The starting design is a 125-residue nanobody (VHH) modelled against the peptidase C39 domain of HlyB, the alpha-hemolysin translocation ATP-binding protein of Escherichia coli O157:H7. None of these binders was made or assayed; all structures and outcomes are computed.

Target sequence: MMSKCSSHNSLYALILLAQYHNITVNAETIRHQYNTHTQDFGVTEWLLAAKSIGLKAKYVEKHFSRLSIISLPALIWRDDGKHYILSRITKDSSRYLVYDPEQHQSLTFSRDEFEKLYQGKVILV

Starting design: EVQLVESGGGLVQAGGSLRLFCAASGFDFEFYNFAWLRQAPGKRREWVAYINLNGRTRYADSVRDRFTISRDNAKNTVSLQMNSLKPEDTAIYFCAANQDFLVPGKRYDPSDFHWGQGTQVTVSS

The two are predicted to dock like this:
Amino acid sequence: MMSKCSSHNSLYALILLAQYHNITVNAETIRHQYNTHTQDFGVTEWLLAAKSIGLKAKYVEKHFSRLSIISLPALIWRDDGKHYILSRITKDSSRYLVYDPEQHQSLTFSRDEFEKLYQGKVILV
Amino acid sequence: EVQLVESGGGLVQAGGSLRLFCAASGFDFEFYNFAWLRQAPGKRREWVAYINLNGRTRYADSVRDRFTISRDNAKNTVSLQMNSLKPEDTAIYFCAANQDFLVPGKRYDPSDFHWGQGTQVTVSS
Repeated sequence: MMSKCSSHNSLYALILLAQYHNITVNAETIRHQYNTHTQDFGVTEWLLAAKSIGLKAKYVEKHFSRLSIISLPALIWRDDGKHYILSRITKDSSRYLVYDPEQHQSLTFSRDEFEKLYQGKVILV
Repeated sequence: EVQLVESGGGLVQAGGSLRLFCAASGFDFEFYNFAWLRQAPGKRREWVAYINLNGRTRYADSVRDRFTISRDNAKNTVSLQMNSLKPEDTAIYFCAANQDFLVPGKRYDPSDFHWGQGTQVTVSS
């Protein structure tokens, strides 16, 4: 399952977050619902998709300096319009752990690196 | 590099208790999930307990309500409190760690984890 379609990675992030919250998700059903959608999900599309599977989700805009107080894991947007799942921030806020749904792997960023990619858009789940 | 060292094993009578410790070093402890597994002589290694980086836990049915996994991010330790021990709990107990974004309780290939050397627990009847 390569990242040929941007909606596939958005759906994968949705499925992961739903499973984290013990929501049963049929991946084939979700892919069918969005099989003609080829663009990365924006906020509206992601919220509608979350609603369709019963995942409670809320969009907020958070300044970088206020990220340490939000509930994690949360969905964030990169500077290129793709997603990360922000999984954890160290107690001293020097290191940021994200999950990249496109590469199917976790990544670690320094504070300065993360601040550069972070766009202020968050979906709380 | 990731280093895991187990301790606290020993000989105990049935009905007794032990507490195992896993000291972790060489990485951002807060970013890792931890598990305890065990292997009895002549048997396959089996999952015992799991704790993710956000503190969510899962247990094998055979140890539910008797064992408690916990983590101390300040001390970089993971613990397994084992109560009401039975002879069938006799095994080498291994601490394991990985950085995967996860669904709690998901079964993983042992090669996906960093491992300690193990500590022997023997429960006499």

Numbering runs sequentially along each chain, not by an antibody scheme, and residues are the binder's unless marked as the target's. In CDR1, D28 and E30 form salt bridges with target R95 and R88, respectively, while F31 lies across target R88, T90, L97 and their neighbors. In CDR2, L53 meets target R88, and N54 and R56 hydrogen-bond to target Y20. In CDR3, F101 sits among target L16, Y20, P73, I85 and Y99. Each mutant is built on and compared with the best design so far, called the reference.

## Mutant 1

For F31S/N54I/R58L, the model expects binding to fall sharply. It finds no reliable placement for the binder. Losing the F31 ring or the N54 hydrogen bond could be responsible, but the replacements cannot be separated.

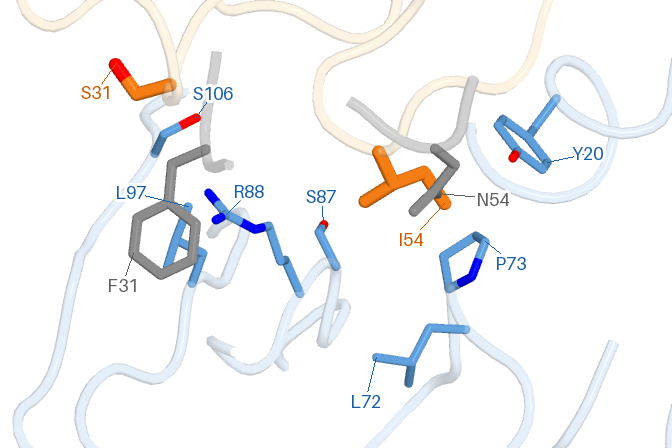
N54I and F31S near target Y20, R88 and L97, with old side chains gray, new ones orange and target residues blue. In every panel, a dashed line is a polar contact in that particular model; only those that persist from model to model count as bonds in the text.

## Mutant 2

Relative to the reference, L53A/Q99N/D100H is predicted to favor complex formation, and all three replacements are kept. A53 still touches target R88 but loses a backbone hydrogen bond, and E30 releases that arginine. N99 hydrogen-bonds to target S106 and gains contact with target L97, while H100 rests against target Y99, which D100 only grazed. Closer CDR3 packing may outweigh the lost polar contacts.

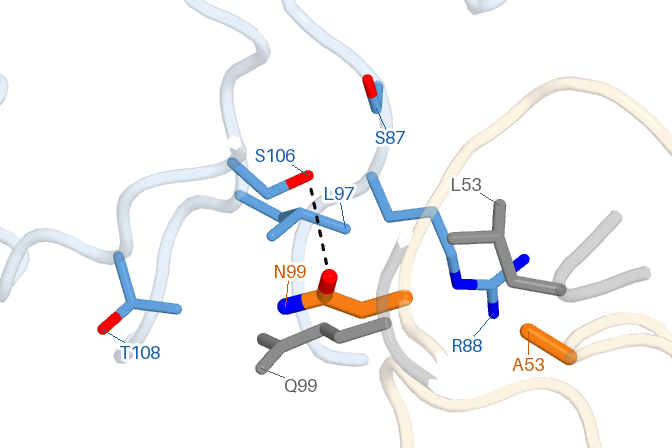
Q99N and L53A with target R88, L97 and S106.

## Mutant 3

P110S/D112F/F113D weakens predicted binding. None of these positions steadily contacts the target, before or after. L102 takes over from F101 at target L16, suggesting an indirect effect on CDR3 shape.

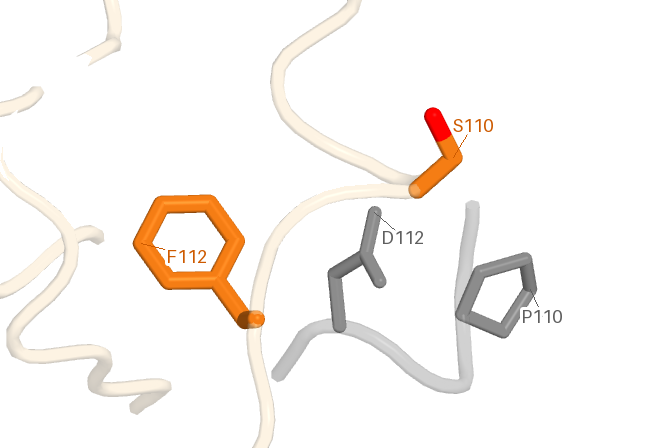
P110S and D112F, with no target residue nearby.

## Mutant 4

Against the reference, Y108L/P110S/F113D likely loses on modelled binding. These positions also make no lasting target contact, and new hydrogen bonds to target R88 elsewhere do not explain the loss. P110S and F113D recur from mutant 3, making either a suspect.

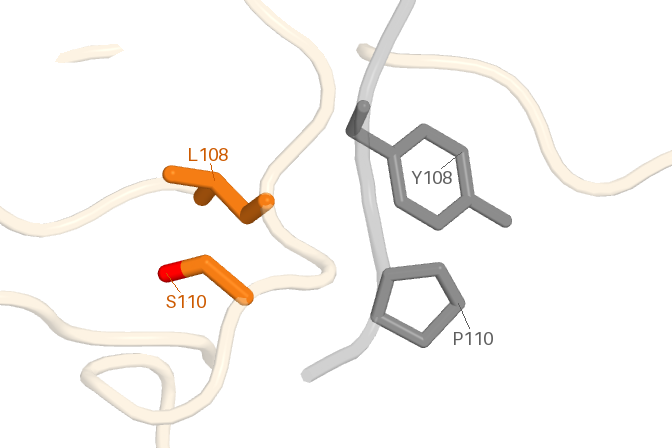
Y108L and P110S, with the old binder overlaid on the new pose and no target residue nearby.

## Mutant 5

The prediction for D28T/N54D/H100K is little change in binding. T28 gives up the salt bridge to target R95, while D54 turns a hydrogen bond with target R88 into a salt bridge. K100 loses the packing against target Y99. Gains and losses may cancel.

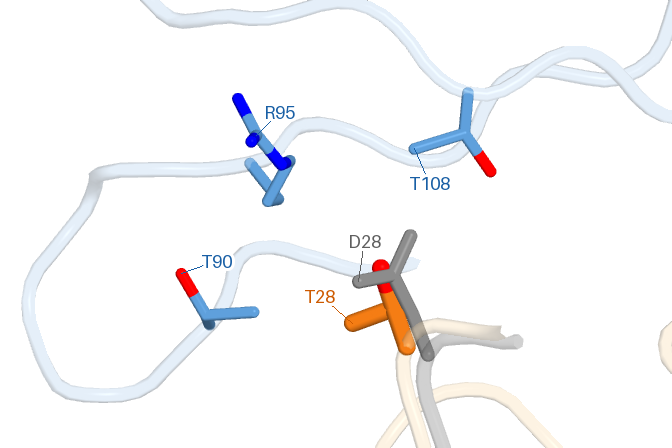
D28T with target T90, R95 and T108.

## Mutant 6

Computed against the reference, E30T/F101T/L102F is strongly negative for binding. No dependable complex emerges. Threonine is probably too small and polar for the largely hydrophobic site of F101, though the other replacements may contribute.

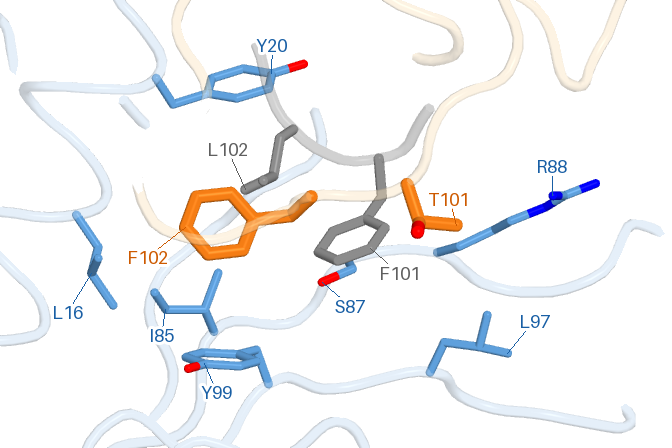
L102F and F101T near target L16, Y20 and Y99, with the old binder overlaid on the new pose.

## Mutant 7

For P110S alone, the model expects binding to hold, and the reference is retained. Neither side chain engages the target. By inference, the losses in mutants 3 and 4 involve other replacements, possibly their shared F113D.

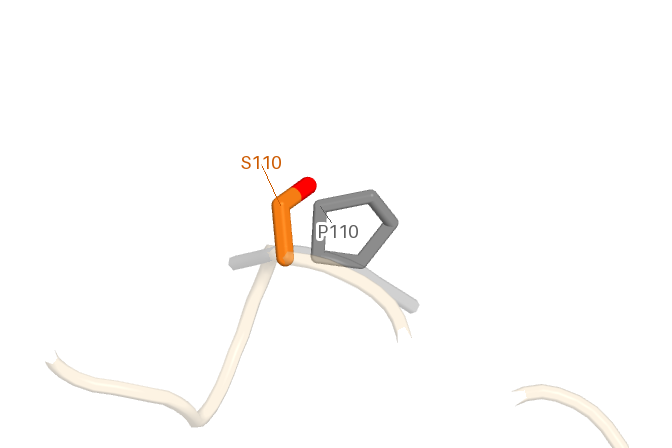
P110S, with no target residue in range.

## Mutant 8

Relative to the reference, A53Y is predicted to disfavor complex formation. Tyrosine adds packing and a hydrogen bond at target S87, plus a backbone hydrogen bond to target R88. These added contacts do not explain the loss; accommodating the ring may carry a cost.

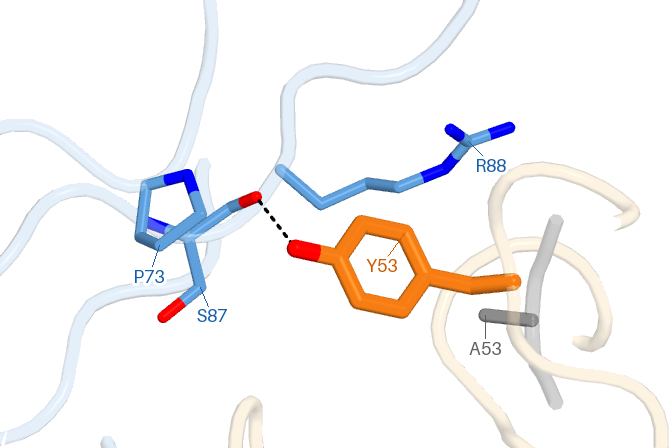
A53Y with target P73, S87 and R88.

## Mutant 9

D28E/N54Y/H100I greatly weakens predicted binding. The binder's position becomes uncertain. The original residues contact target R95, R88 and Y99, respectively, so the damage could arise at any of these sites.

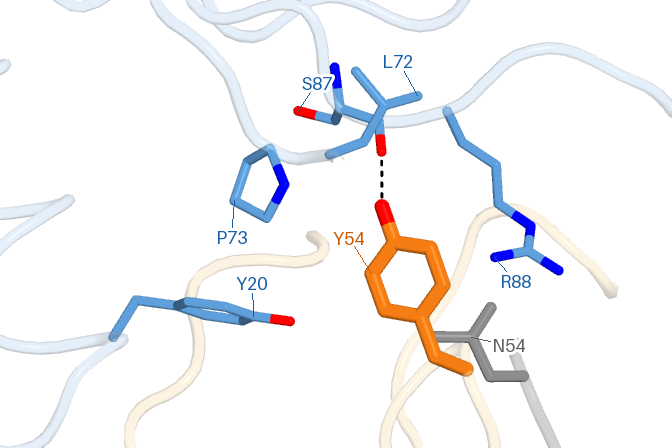
N54Y with target Y20, P73 and R88.

## Mutant 10

Against the reference, N54D/G105R/S111N likely wins on modelled binding and is carried forward. D54 replaces the neutral hydrogen bond to target R88 with a salt bridge, R105 only brushes target Q19, and N111 makes no steady contact. Charge pairing is a plausible cause, though not isolated; in mutant 5, accompanying losses may have masked it.

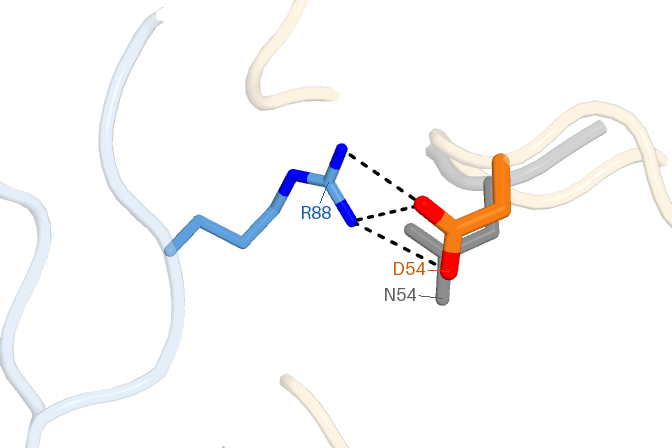
N54D with target R88.

## Mutant 11

The prediction for D28S/F31P/F101Y is much reduced binding. The model cannot place the binder reliably. Serine removes the charge facing target R95, proline constrains the CDR1 backbone, and tyrosine adds a hydroxyl at a mostly nonpolar site. Any could be responsible.

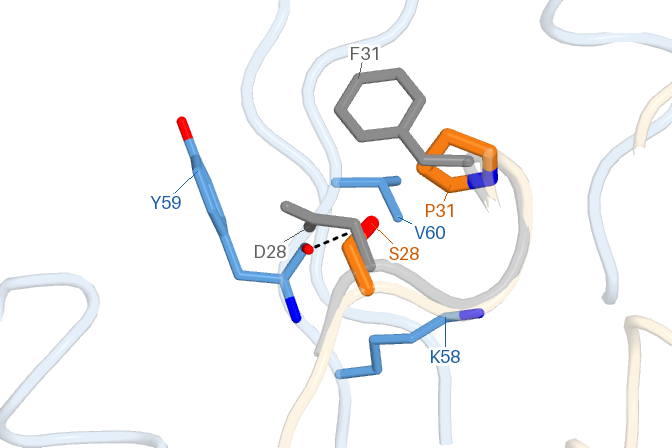
F31P and D28S near target K58, Y59 and V60, with the old binder overlaid on the new pose.

## Mutant 12

Computed against the reference, E30Q is strongly negative for binding. E30 lies against target T90 and hydrogen-bonds to the backbone of target K91; with glutamine, no trustworthy pose remains. The side chains are similar in size, so the carboxylate appears important even without a salt bridge.

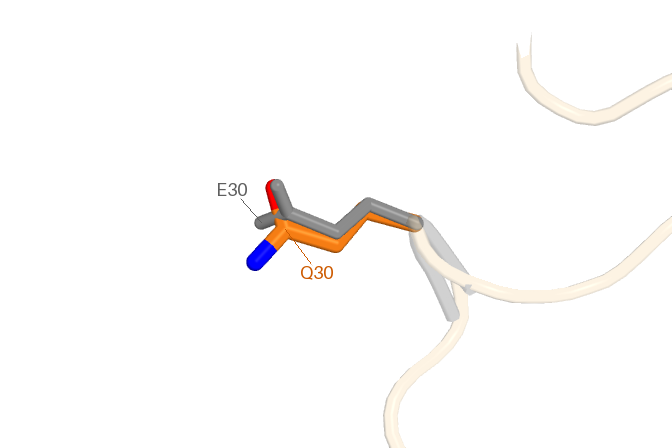
E30Q, with the old binder overlaid on the new pose and no target residue nearby.

## Mutant 13

For F31L/Y108S/D112F, the model expects binding to hold, and the reference stands. L31 keeps target R88, T90 and L97 but covers less surface than phenylalanine, while positions 108 and 112 remain out of contact. New hydrogen bonds may offset the loss of the D54 salt bridge.

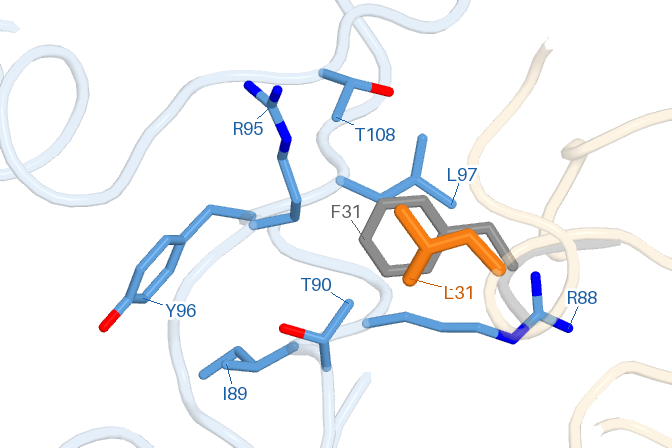
F31L with target R88, T90 and L97.

## Mutant 14

Relative to the reference, A53W probably disfavors complex formation in the model. Tryptophan still contacts target R88, but that arginine trades its D54 salt bridge for hydrogen bonds elsewhere. The bulky ring may disturb its position.

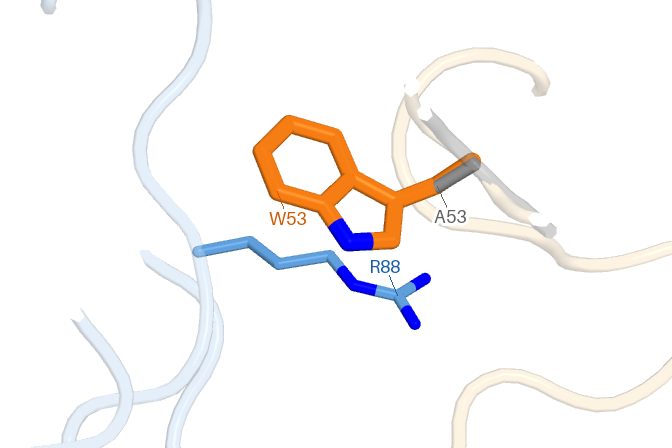
A53W with target R88.

## Mutant 15

F31L/H100Y/F101H greatly weakens predicted binding. L31 covers the same smaller patch as before, and Y100 stays against target Y99. H101 hydrogen-bonds to target Y20 but loses target L16, I85 and Y99. Because F31L is tolerated in mutant 13, lost hydrophobic packing at 101 is the leading suspect.

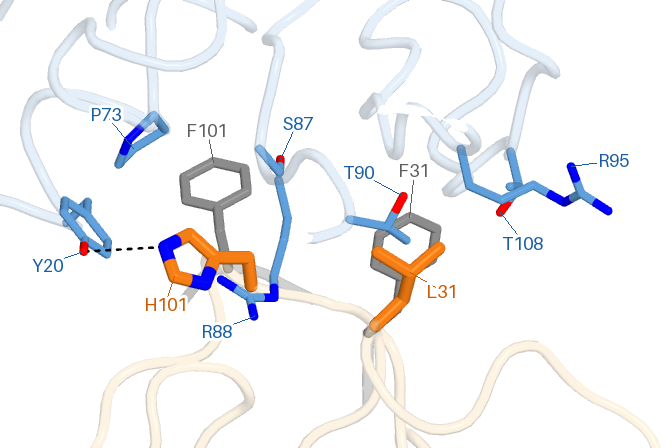
F31L and F101H with target Y20, P73, R88 and T90.

## Mutant 16

Against the reference, F31E/A53D/L102T likely loses heavily on modelled binding. No convincing arrangement is found. Three nonpolar contact residues become charged or polar, and burying them may cost more than the nearby target arginines can repay.

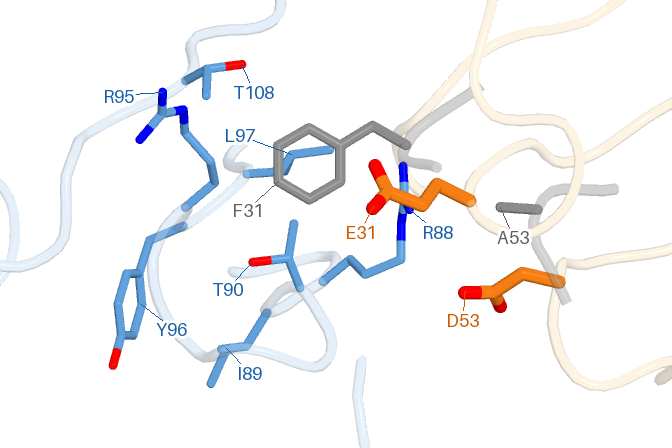
F31E and A53D with target R88, R95 and L97.

## Mutant 17

The prediction for A53S is a probable reduction in binding. Serine keeps the contact with target R88 and adds a hydrogen bond, so the contacts offer no clear cause. Together with A53Y and A53W, this suggests a preference for a side chain both small and nonpolar.

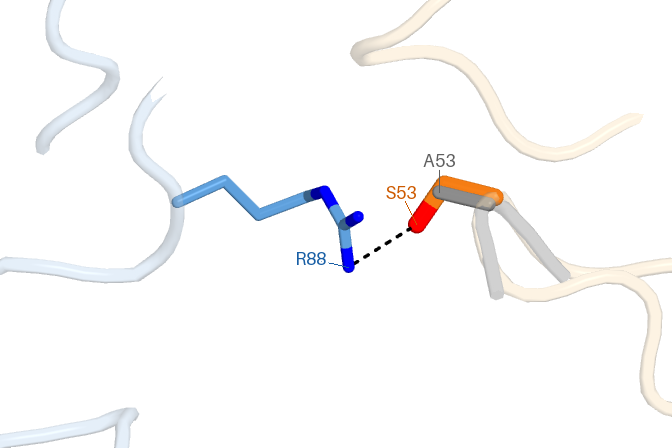
A53S with target R88.

## Mutant 18

Computed against the reference, F31W/N99S/L102T is strongly negative for binding. The complex is poorly defined. Tryptophan may crowd the F31 site, serine may fall short of target S106, and threonine may lose leucine's packing against target Q19 and Y20.

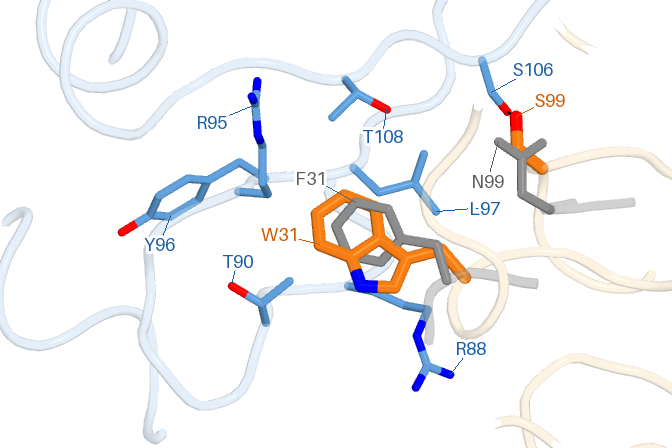
F31W and N99S with target R88, L97 and S106.

## Mutant 19

For F31L alone, the model expects binding to rise, and the replacement is kept. Leucine retains target R88, T90 and L97 while giving up target I89, R95 and Y96. The contacts alone do not explain the gain, but a smaller hydrophobic side chain may fit more easily. The accompanying replacements in mutants 13 and 15 presumably mask this benefit.

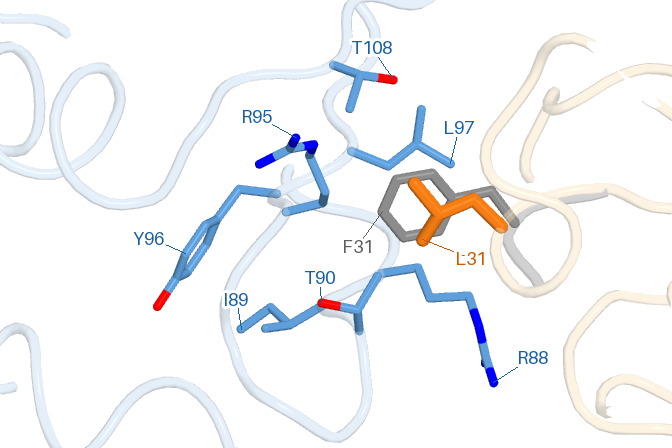
F31L with target R88, T90, R95 and L97.

## Final design

Mutant 19 is the best design overall, carrying F31L/L53A/N54D/Q99N/D100H/G105R/S111N. Its predicted binding is far better than that of the starting design, with moderate confidence in the modelled interface.

Final sequence: EVQLVESGGGLVQAGGSLRLFCAASGFDFELYNFAWLRQAPGKRREWVAYINADGRTRYADSVRDRFTISRDNAKNTVSLQMNSLKPEDTAIYFCAANNHFLVPRKRYDPNDFHWGQGTQVTVSS

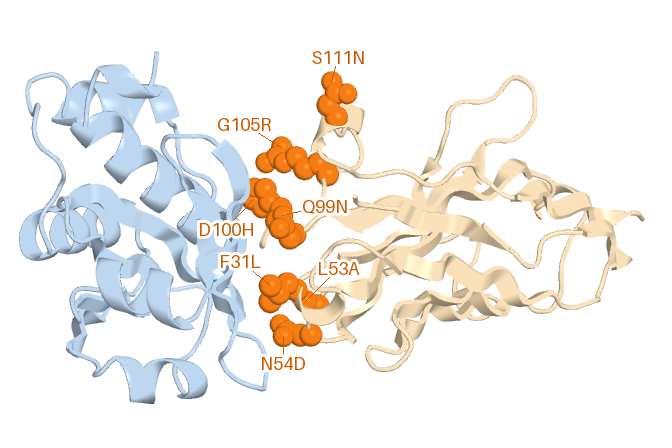
The final complex, with the target pale blue, the binder pale orange and side chains that differ from the start as orange spheres.

## What the target favors

Along the target surface from R88 to L97, the predictions favor acidic residues around compact nonpolar ones. D28 pairs with target R95, D54 pairs with target R88, and E30 hydrogen-bonds to the backbone of target K91. Single replacements support glutamate over glutamine at binder position 30, leucine over phenylalanine at 31, and alanine at 53 over tyrosine and probably over tryptophan and serine.

In CDR3, the predictions favor a nonpolar aromatic ring, F101, among target L16, Y20, P73, I85 and Y99. Around it, N99 hydrogen-bonds to target S106, H100 rests on target Y99, and L102 covers target Q19 and Y20. These preferences are less certain because they come only from combined replacements.

The predictions argue against neutralizing E30, adding bulk or polarity at 53, and making 31, 101 or 102 polar. Combinations containing F113D also fare poorly despite making no direct contact. Additional contacts or hydrogen bonds do not by themselves signal better predicted binding.